The target is the putative Se/S carrier protein-like domain-containing protein from Desulfosporosinus.

Target sequence: MESSELYFAIFFTTSGAIRFNRFLRNNNIVAEVKPVPRNISTSCAVGVEFYYKGDLSMLLIQDIKQLYNIKSNQYILKYAKSH

Starting minibinder sequence: DEEEEEEEEGLILVFEDEDGEILEVNVGNITEKQFTYLVRLFKFYLRKLIASRDKEFKRFLIKQMLLILFLLIAFAEQNDLEPEEVLEVLKVMQ

A model of the two together, with the target as the first chain:
Amino acid sequence: MESSELYFAIFFTTSGAIRFNRFLRNNNIVAEVKPVPRNISTSCAVGVEFYYKGDLSMLLIQDIKQLYNIKSNQYILKYAKSH
Amino acid sequence: DEEEEEEEEGLILVFEDEDGEILEVNVGNITEKQFTYLVRLFKFYLRKLIASRDKEFKRFLIKQMLLILFLLIAFAEQNDLEPEEVLEVLKVMQ
């Protein structure tokens, strides 16, 4: 039995994070802009935390830099854009 | 097909931080790095405002903070964002 899992998406730009957050909310996905944890190396200071169940490929159309699954307060990398 | 400077033309605002370092911001083209810096500078000024008893200095800080808010809204317009979305970032960024 699957339930929504918690994810954290990292972007190349702050505007990218905001637009992704808007997209998720417009699709009735619980989402929030949050600071990127300090143990994650990134040039953008904020990312998007969200609950999601379904195929991640539906999300990767956007310019997500990295996507983490959050389990037990640990960040598990699920996707990273090579460029 | 004029050689217009429309993309580079714009008002330049200048800010000075505690260390005397100068930040120049083109109101018409606010970069992502400048946005991040402006958010942090706003919070720095807010801390100074709360701590200060010097009325002249408080007035200066308030004016600088208002200019920064104007720039954050301009950033929103430049990136097709709503003001409240940018304010959300201001609240959460550290």
């Amino acid at each position: 039995m699957e339930s929504s899992e918690l994810y954290f998406a990292i972007f190349f730009t702050t505007s990218g994070a905001i637009r992704f957050n808007r997209f998720l909310r417009n699709n009735n996905i619980v989402a929030e802009v949050k600071p990127v944890p300090r143990n994650i190396s990134t040039s953008c200071a904020v990312g998007v935390e969200f609950y999601y169940k379904g195929d991640l490929s539906m999300l990767l159309i956007q310019d997500i830099k990295q996507l983490y699954n959050i389990k037990s307060n640990q960040y598990i990398l699920k996707y990273a854009k090579s460029h | 097909d004029e050689e217009e400077e429309e993309e580079e033309e714009g008002l330049i605002l200048v800010f000075e931080d505690e260390d005397g370092e100068i930040l120049e911001v083109n109101v018409g083209n606010i970069t992502e790095k400048q946005f991040t810096y402006l958010v942090r500078l706003f919070k720095f000024y807010l801390r100074k405002l709360i701590a200060s008893r010097d009325k002249e200095f408080k007035r200066f800080l308030i004016k600088q903070m208002l200019l920064i808010l104007f720039l954050l809204i301009a950033f929103a317009e430049q990136n097709d964002l709503e003001p409240e979305e940018v304010l959300e970032v201001l609240k959460v960024m550290q």

All structures and binding outcomes here are computed, and none has been measured.

## Mutant 1: L72E and V92A

The binder's Val92, in helix 3, rests against target Val33, while its Leu72, in helix 2, has no lasting target contact. What do L72E and V92A do together?

Prediction: The pair is expected to help, and this mutant becomes the running best. Ala92 still reaches Val33, and Glu72 stays off the target. Binder Phe35 gains target Ile18, and binder Thr36 meets Cys44 and hydrogen-bonds to Thr14, though binder Glu32 loses its bonds to the target backbone. A smaller residue at 92 may let the helices settle differently, but neither mutation is tested alone.

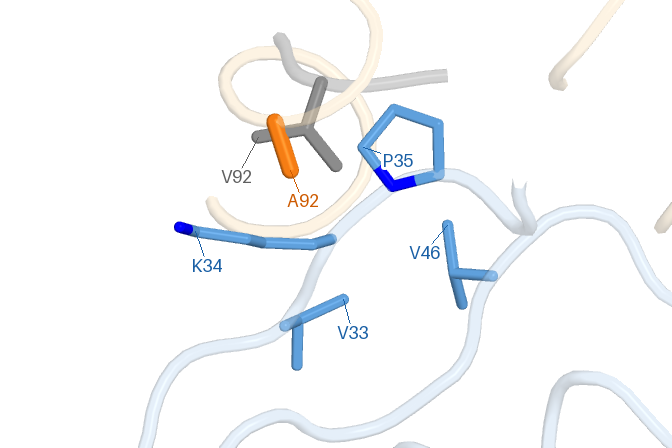
V92A beside target Val33, Pro35 and Val46, with the old side chain gray, the new one orange and target residues blue. Only one of the repeated predictions is pictured each time, with dashes for its possible hydrogen bonds; the text goes by what most predictions agree on, which may be fewer bonds.

## Mutant 2: F42L and M93F

In helix 3, binder Met93 touches target Pro35, Ala45 and Val46; binder Phe42, in helix 1, has no regular target partner. How do F42L and M93F fare?

Prediction: By the score, this mutant is far inferior to the running best. Phe93 keeps Ala45 and Val46 but loses Pro35, and binder Thr36 and Arg40 both release target Cys44. A rigid ring may fit here less well than flexible methionine, although Leu42, still outside the interface, could share the blame.

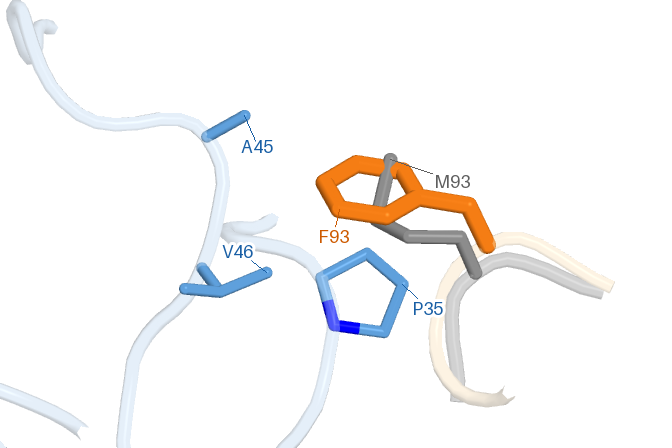
M93F with target Pro35, Ala45 and Val46.

## Mutant 3: F35Q

Binder Phe35, in helix 1, lies against target Thr14 and Ile18. What happens when F35Q replaces its ring with an amide?

Prediction: The mutant is superior by the score and becomes the running best, carrying L72E and V92A with it. Gln35 gives up Ile18, keeps Thr14 and hydrogen-bonds to the backbone of target Ser15. Binder Thr36 now bonds to the Thr14 backbone, and binder Val39 also meets Thr14. Backbone groups at the start of a helix often lack partners, which may explain why glutamine suits this part of the target.

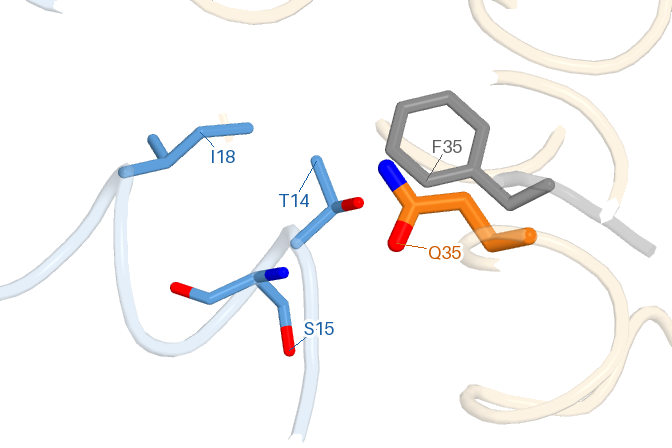
F35Q with target Thr14, Ser15 and Ile18.

## Mutant 4: I73A

Ile73, in binder helix 2, makes no persistent contact with the target. Does trimming it with I73A matter?

Prediction: It is expected to hurt greatly. Ala73 also stays clear of the target, yet binder Gln35 loses its bond to target Ser15. Isoleucine may support the binder's own fold, an effect the interface contacts cannot confirm.

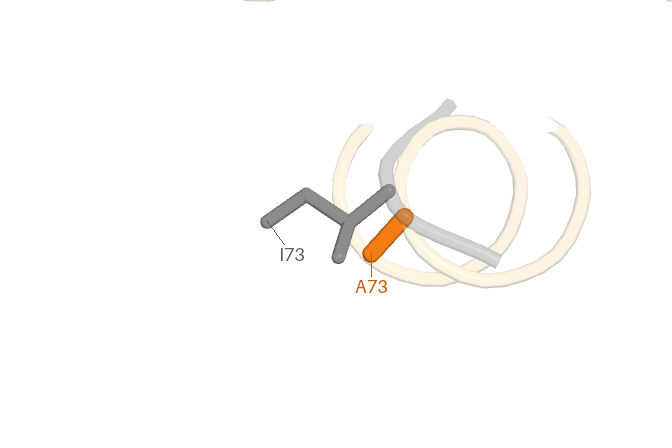
I73A, with no target residue near enough to draw.

## Mutant 5: T36V and L81F

Binder Thr36, in helix 1, touches target Thr13 and Cys44 and bonds to the Thr14 backbone. Leu81, in a binder loop, nestles against target Ser15, Ile18 and Arg19. What follows from T36V with L81F?

Prediction: The result is far inferior by the score, and the binder cannot be placed reliably on the target. Valine lacks threonine's hydrogen-bonding hydroxyl and phenylalanine is bulkier than leucine, so either could contribute.

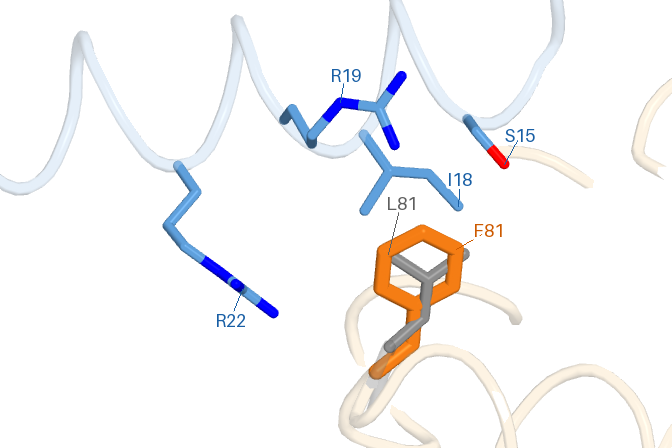
L81F, from the pair with T36V, near target Ser15, Ile18, Arg19 and Arg22.

## Mutant 6: V39E and L81F

Val39, in binder helix 1, contacts target Thr14. What if V39E accompanies L81F, at the loop position facing target Ser15, Ile18 and Arg19?

Prediction: Together they are expected to hurt badly. No dependable binding arrangement emerges, so there are no new contacts to show whether charge or bulk is responsible.

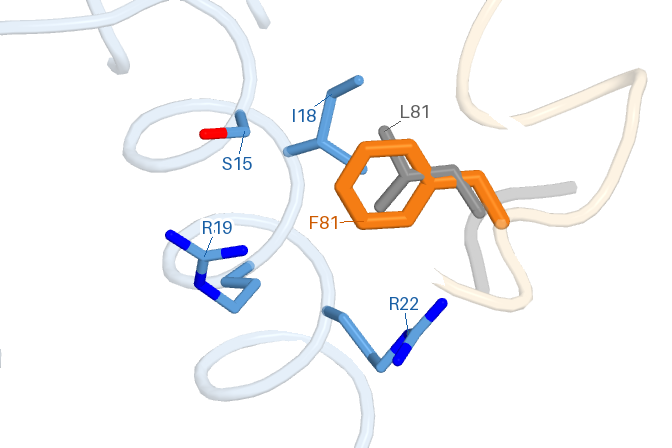
L81F, from the pair with V39E, near target Ser15, Ile18, Arg19 and Arg22.

## Mutant 7: V39E

What does V39E do alone, replacing the binder valine next to target Thr14?

Prediction: This single mutation is far inferior by the score and leaves the binder's placement uncertain. Glutamate probably brings a charge into a snug spot where shedding its surrounding water is costly.

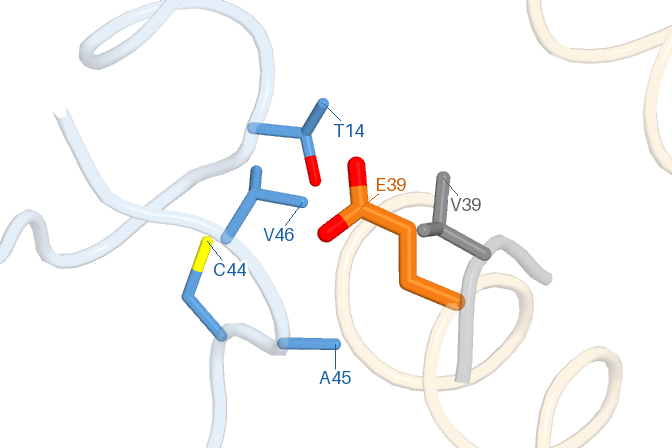
V39E laid onto the earlier design's pose, with target Thr14, Cys44, Ala45 and Val46.

## Mutant 8: N79D

Asn79, in the binder loop, hydrogen-bonds through its backbone to target Arg19. How does the acidic replacement N79D compare?

Prediction: It is expected to hurt severely, and the model settles on no trustworthy complex. An acid near arginine looks attractive, but the original bond uses the backbone and needs no charge. The contacts do not explain the loss.

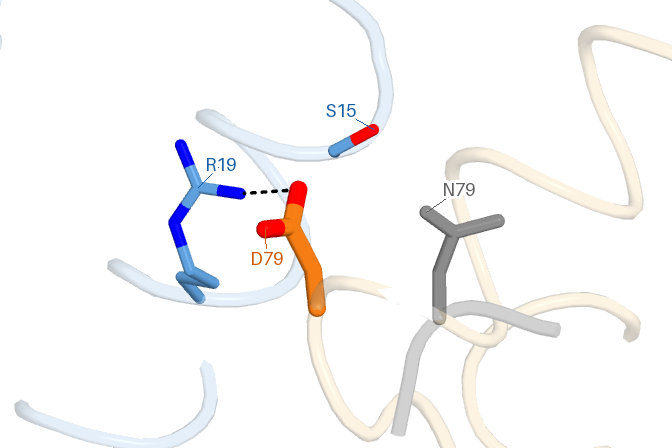
N79D with target Ser15 and Arg19.

## Mutant 9: V39E and I73A

Binder Val39 touches target Thr14, whereas binder Ile73 has no stable target contact. What comes of combining V39E and I73A?

Prediction: The combination is far inferior by the score, with no reliable docking position. Each mutation is unfavorable alone, and neither rescues the other.

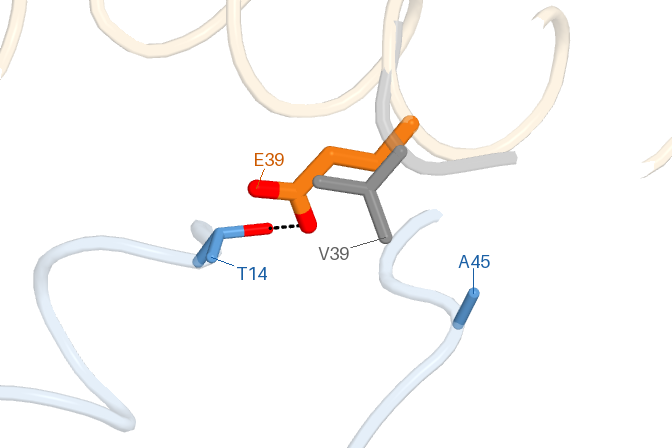
V39E with target Thr14 and Ala45.

## Mutant 10: Q94N

Gln94, the binder's last residue, holds no consistent contact with the target. What is the effect of shortening it with Q94N?

Prediction: The change is expected to hurt a great deal. Asn94 finds no target partner either, and the bond from binder Gln35 to target Ser15 disappears. How a terminal mutation causes this is unclear.

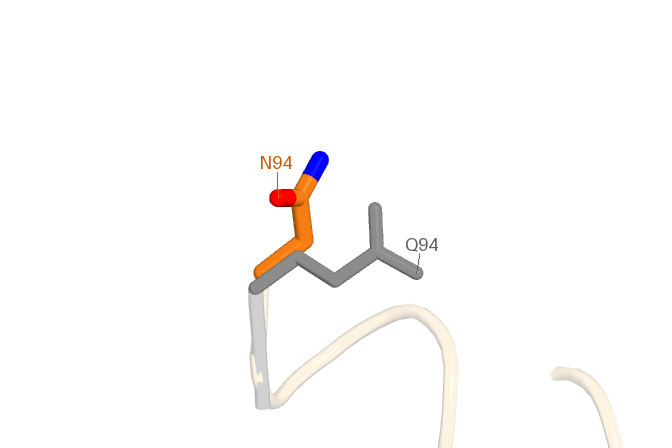
Q94N, with no target residue within drawing range.

## Mutant 11: L81F

Binder Leu81 sits against target Ser15, Ile18 and Arg19. How does L81F do by itself?

Prediction: By the score it is far inferior. Phe81 keeps the same neighbors, and binder Glu32 gains a salt bridge to Arg19. However, the binder's Gln35, Val39 and Arg40 lose their respective holds on target Ser15, Thr14 and Ser43. The larger ring may shift how the binder sits, at the expense of helix 1.

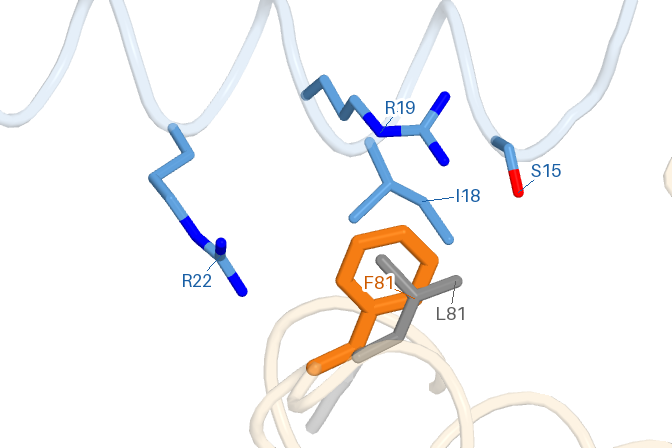
L81F with target Ser15, Ile18, Arg19 and Arg22.

## Mutant 12: Q35L and R40Y

In helix 1, binder Gln35 touches target Thr14 and bonds to the Ser15 backbone, while binder Arg40 lies along target Ser43 and Ala45. Where do Q35L and R40Y lead?

Prediction: They are expected to hurt substantially. Leu35 keeps Thr14, but its side chain cannot hydrogen-bond, and Tyr40 makes no lasting target contact. Binder Thr36 also loses target Thr13, Thr14 and Cys44. Either mutation could be loosening this helix's seating.

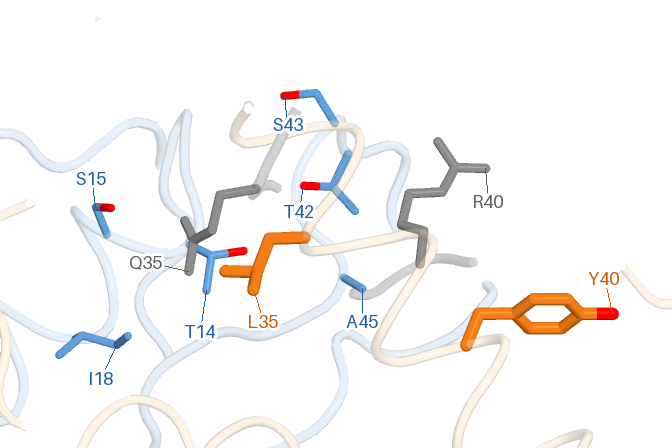
Q35L and R40Y with target Thr14, Ser15, Ser43 and Ala45.

## Mutant 13: Q35L and L81F

Binder Gln35 meets target Thr14 and Ser15, and binder Leu81 meets Ser15, Ile18 and Arg19. What about Q35L together with L81F?

Prediction: This mutant is far inferior by the score. Both positions retain their packing partners, but the bond from 35 to Ser15 goes, as do binder Thr36's contacts. Binder Glu32 gains bonds to the target backbone without making up the difference. Both Q35L mutants disturb Thr36, suggesting that glutamine helps position its neighbor.

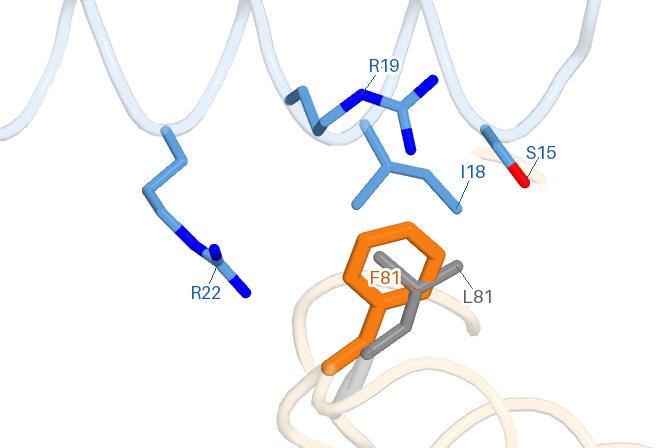
L81F, from the pair with Q35L, near target Ser15, Ile18, Arg19 and Arg22.

## Mutant 14: E32N and D80Y

Glu32, in binder helix 1, hydrogen-bonds to target Ser15, and the backbone of Asp80, in the binder loop, bonds to target Arg22. How do E32N and D80Y turn out?

Prediction: The pair is expected to hurt heavily, leaving no well-defined complex. Removing two acids may weaken the predicted attraction to the target's arginine-rich helix, but their separate effects are unknown.

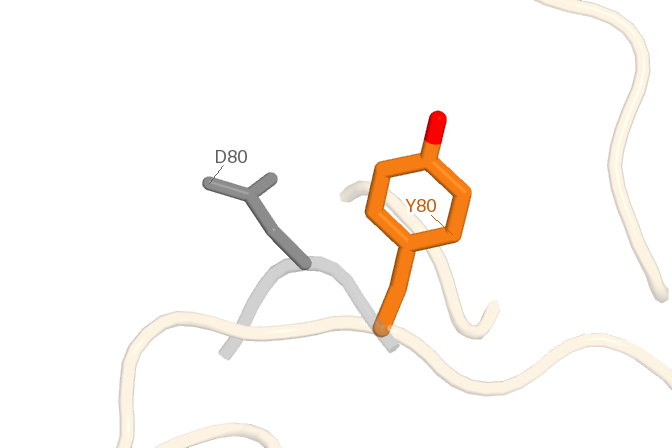
D80Y, with no target residue close enough to show.

## Mutant 15: L81F and V86I

Val86, in binder helix 3, only grazes target Ile18, which binder Leu81 contacts along with Ser15 and Arg19. What results from L81F plus V86I?

Prediction: The mutant is inferior to the running best by the score. Phe81 keeps its partners and Ile86 still just brushes Ile18, while binder Gln35 and Asn79 lose their bonds to Ser15 and Arg19. The setback is smaller than with L81F alone, so V86I may partly offset the ring.

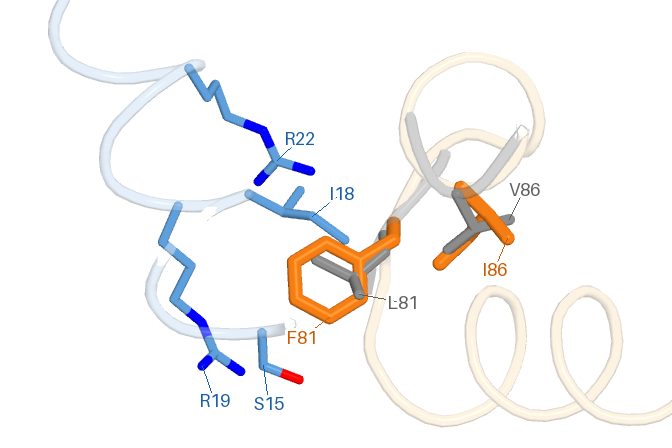
L81F and V86I with target Ser15, Ile18, Arg19 and Arg22.

## Mutant 16: T36Y

Binder Thr36 fits against target Thr13 and Cys44 and bonds to the Thr14 backbone. What does T36Y change?

Prediction: It is expected to hurt considerably. Tyr36 trades all those partners for target Ala45, and binder Gln35, Val39 and Arg40 lose contacts too. Tyrosine has a hydroxyl, but probably holds it too far out to replace threonine's.

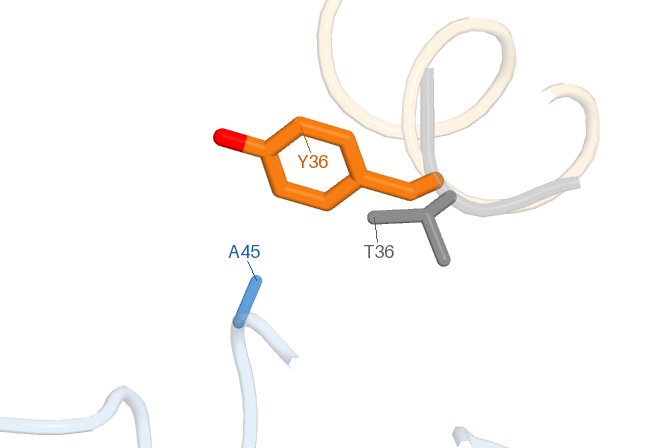
T36Y near target Ala45, with the old binder laid onto the new pose.

## Mutant 17: E88P

Glu88, in binder helix 3, forms a salt bridge with target Arg25. How does E88P fare?

Prediction: It is far inferior by the score. Pro88 touches target Val33 in place of the salt bridge, and binder Glu85 loses target Ile18. Both the missing charge and proline's tendency to distort helices are plausible causes.

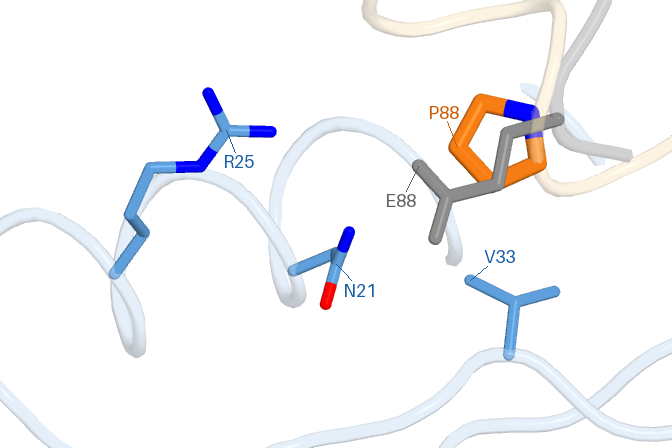
E88P with target Asn21, Arg25 and Val33.

## The overall best and what the target wants

Mutant 3, carrying F35Q, L72E and V92A, is the overall best. It is far superior to the start by the score, and its interface is modelled with confidence.

Final sequence: DEEEEEEEEGLILVFEDEDGEILEVNVGNITEKQQTYLVRLFKFYLRKLIASRDKEFKRFLIKQMLLILFLEIAFAEQNDLEPEEVLEVLKAMQ

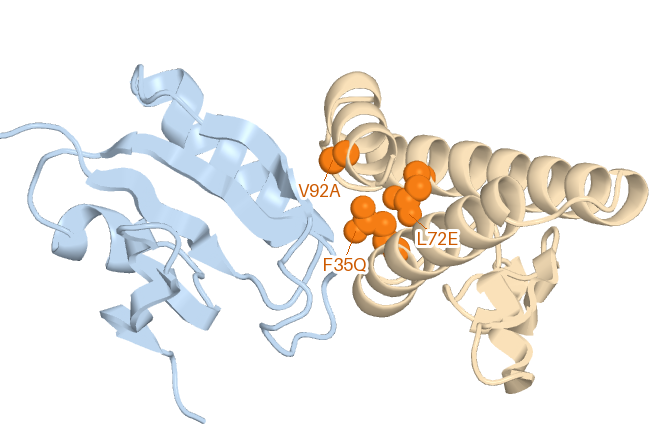
The final complex, with the target pale blue, the binder pale orange and the side chains that differ from the start as orange spheres.

In binder helix 1, the predictions favor polar side chains that reach the target backbone at Thr14 and Ser15: glutamine at 35 and compact threonine at 36. Beside them, the favored design has Glu32 bonding to Ser15, small uncharged Val39 against Thr14, and Arg40 along target Ser43 and Ala45.

Further along the binder, the predictions favor aliphatic Leu81 against target Ile18, which binder Val89 also covers. The binder's Asn79 and Asp80 offer their backbones to target Arg19 and Arg22, and its acidic Glu85 and Glu88 pair with Arg22 and Arg25. Small Ala92 and flexible Met93 meet the target's nonpolar Val33, Pro35 and Val46.

The predictions argue against aromatic rings at binder positions 36 and 81, acids at 39 and 79, and proline at 88. They also disfavor shortening the binder's Ile73 or Gln94, even though neither keeps contact with the target.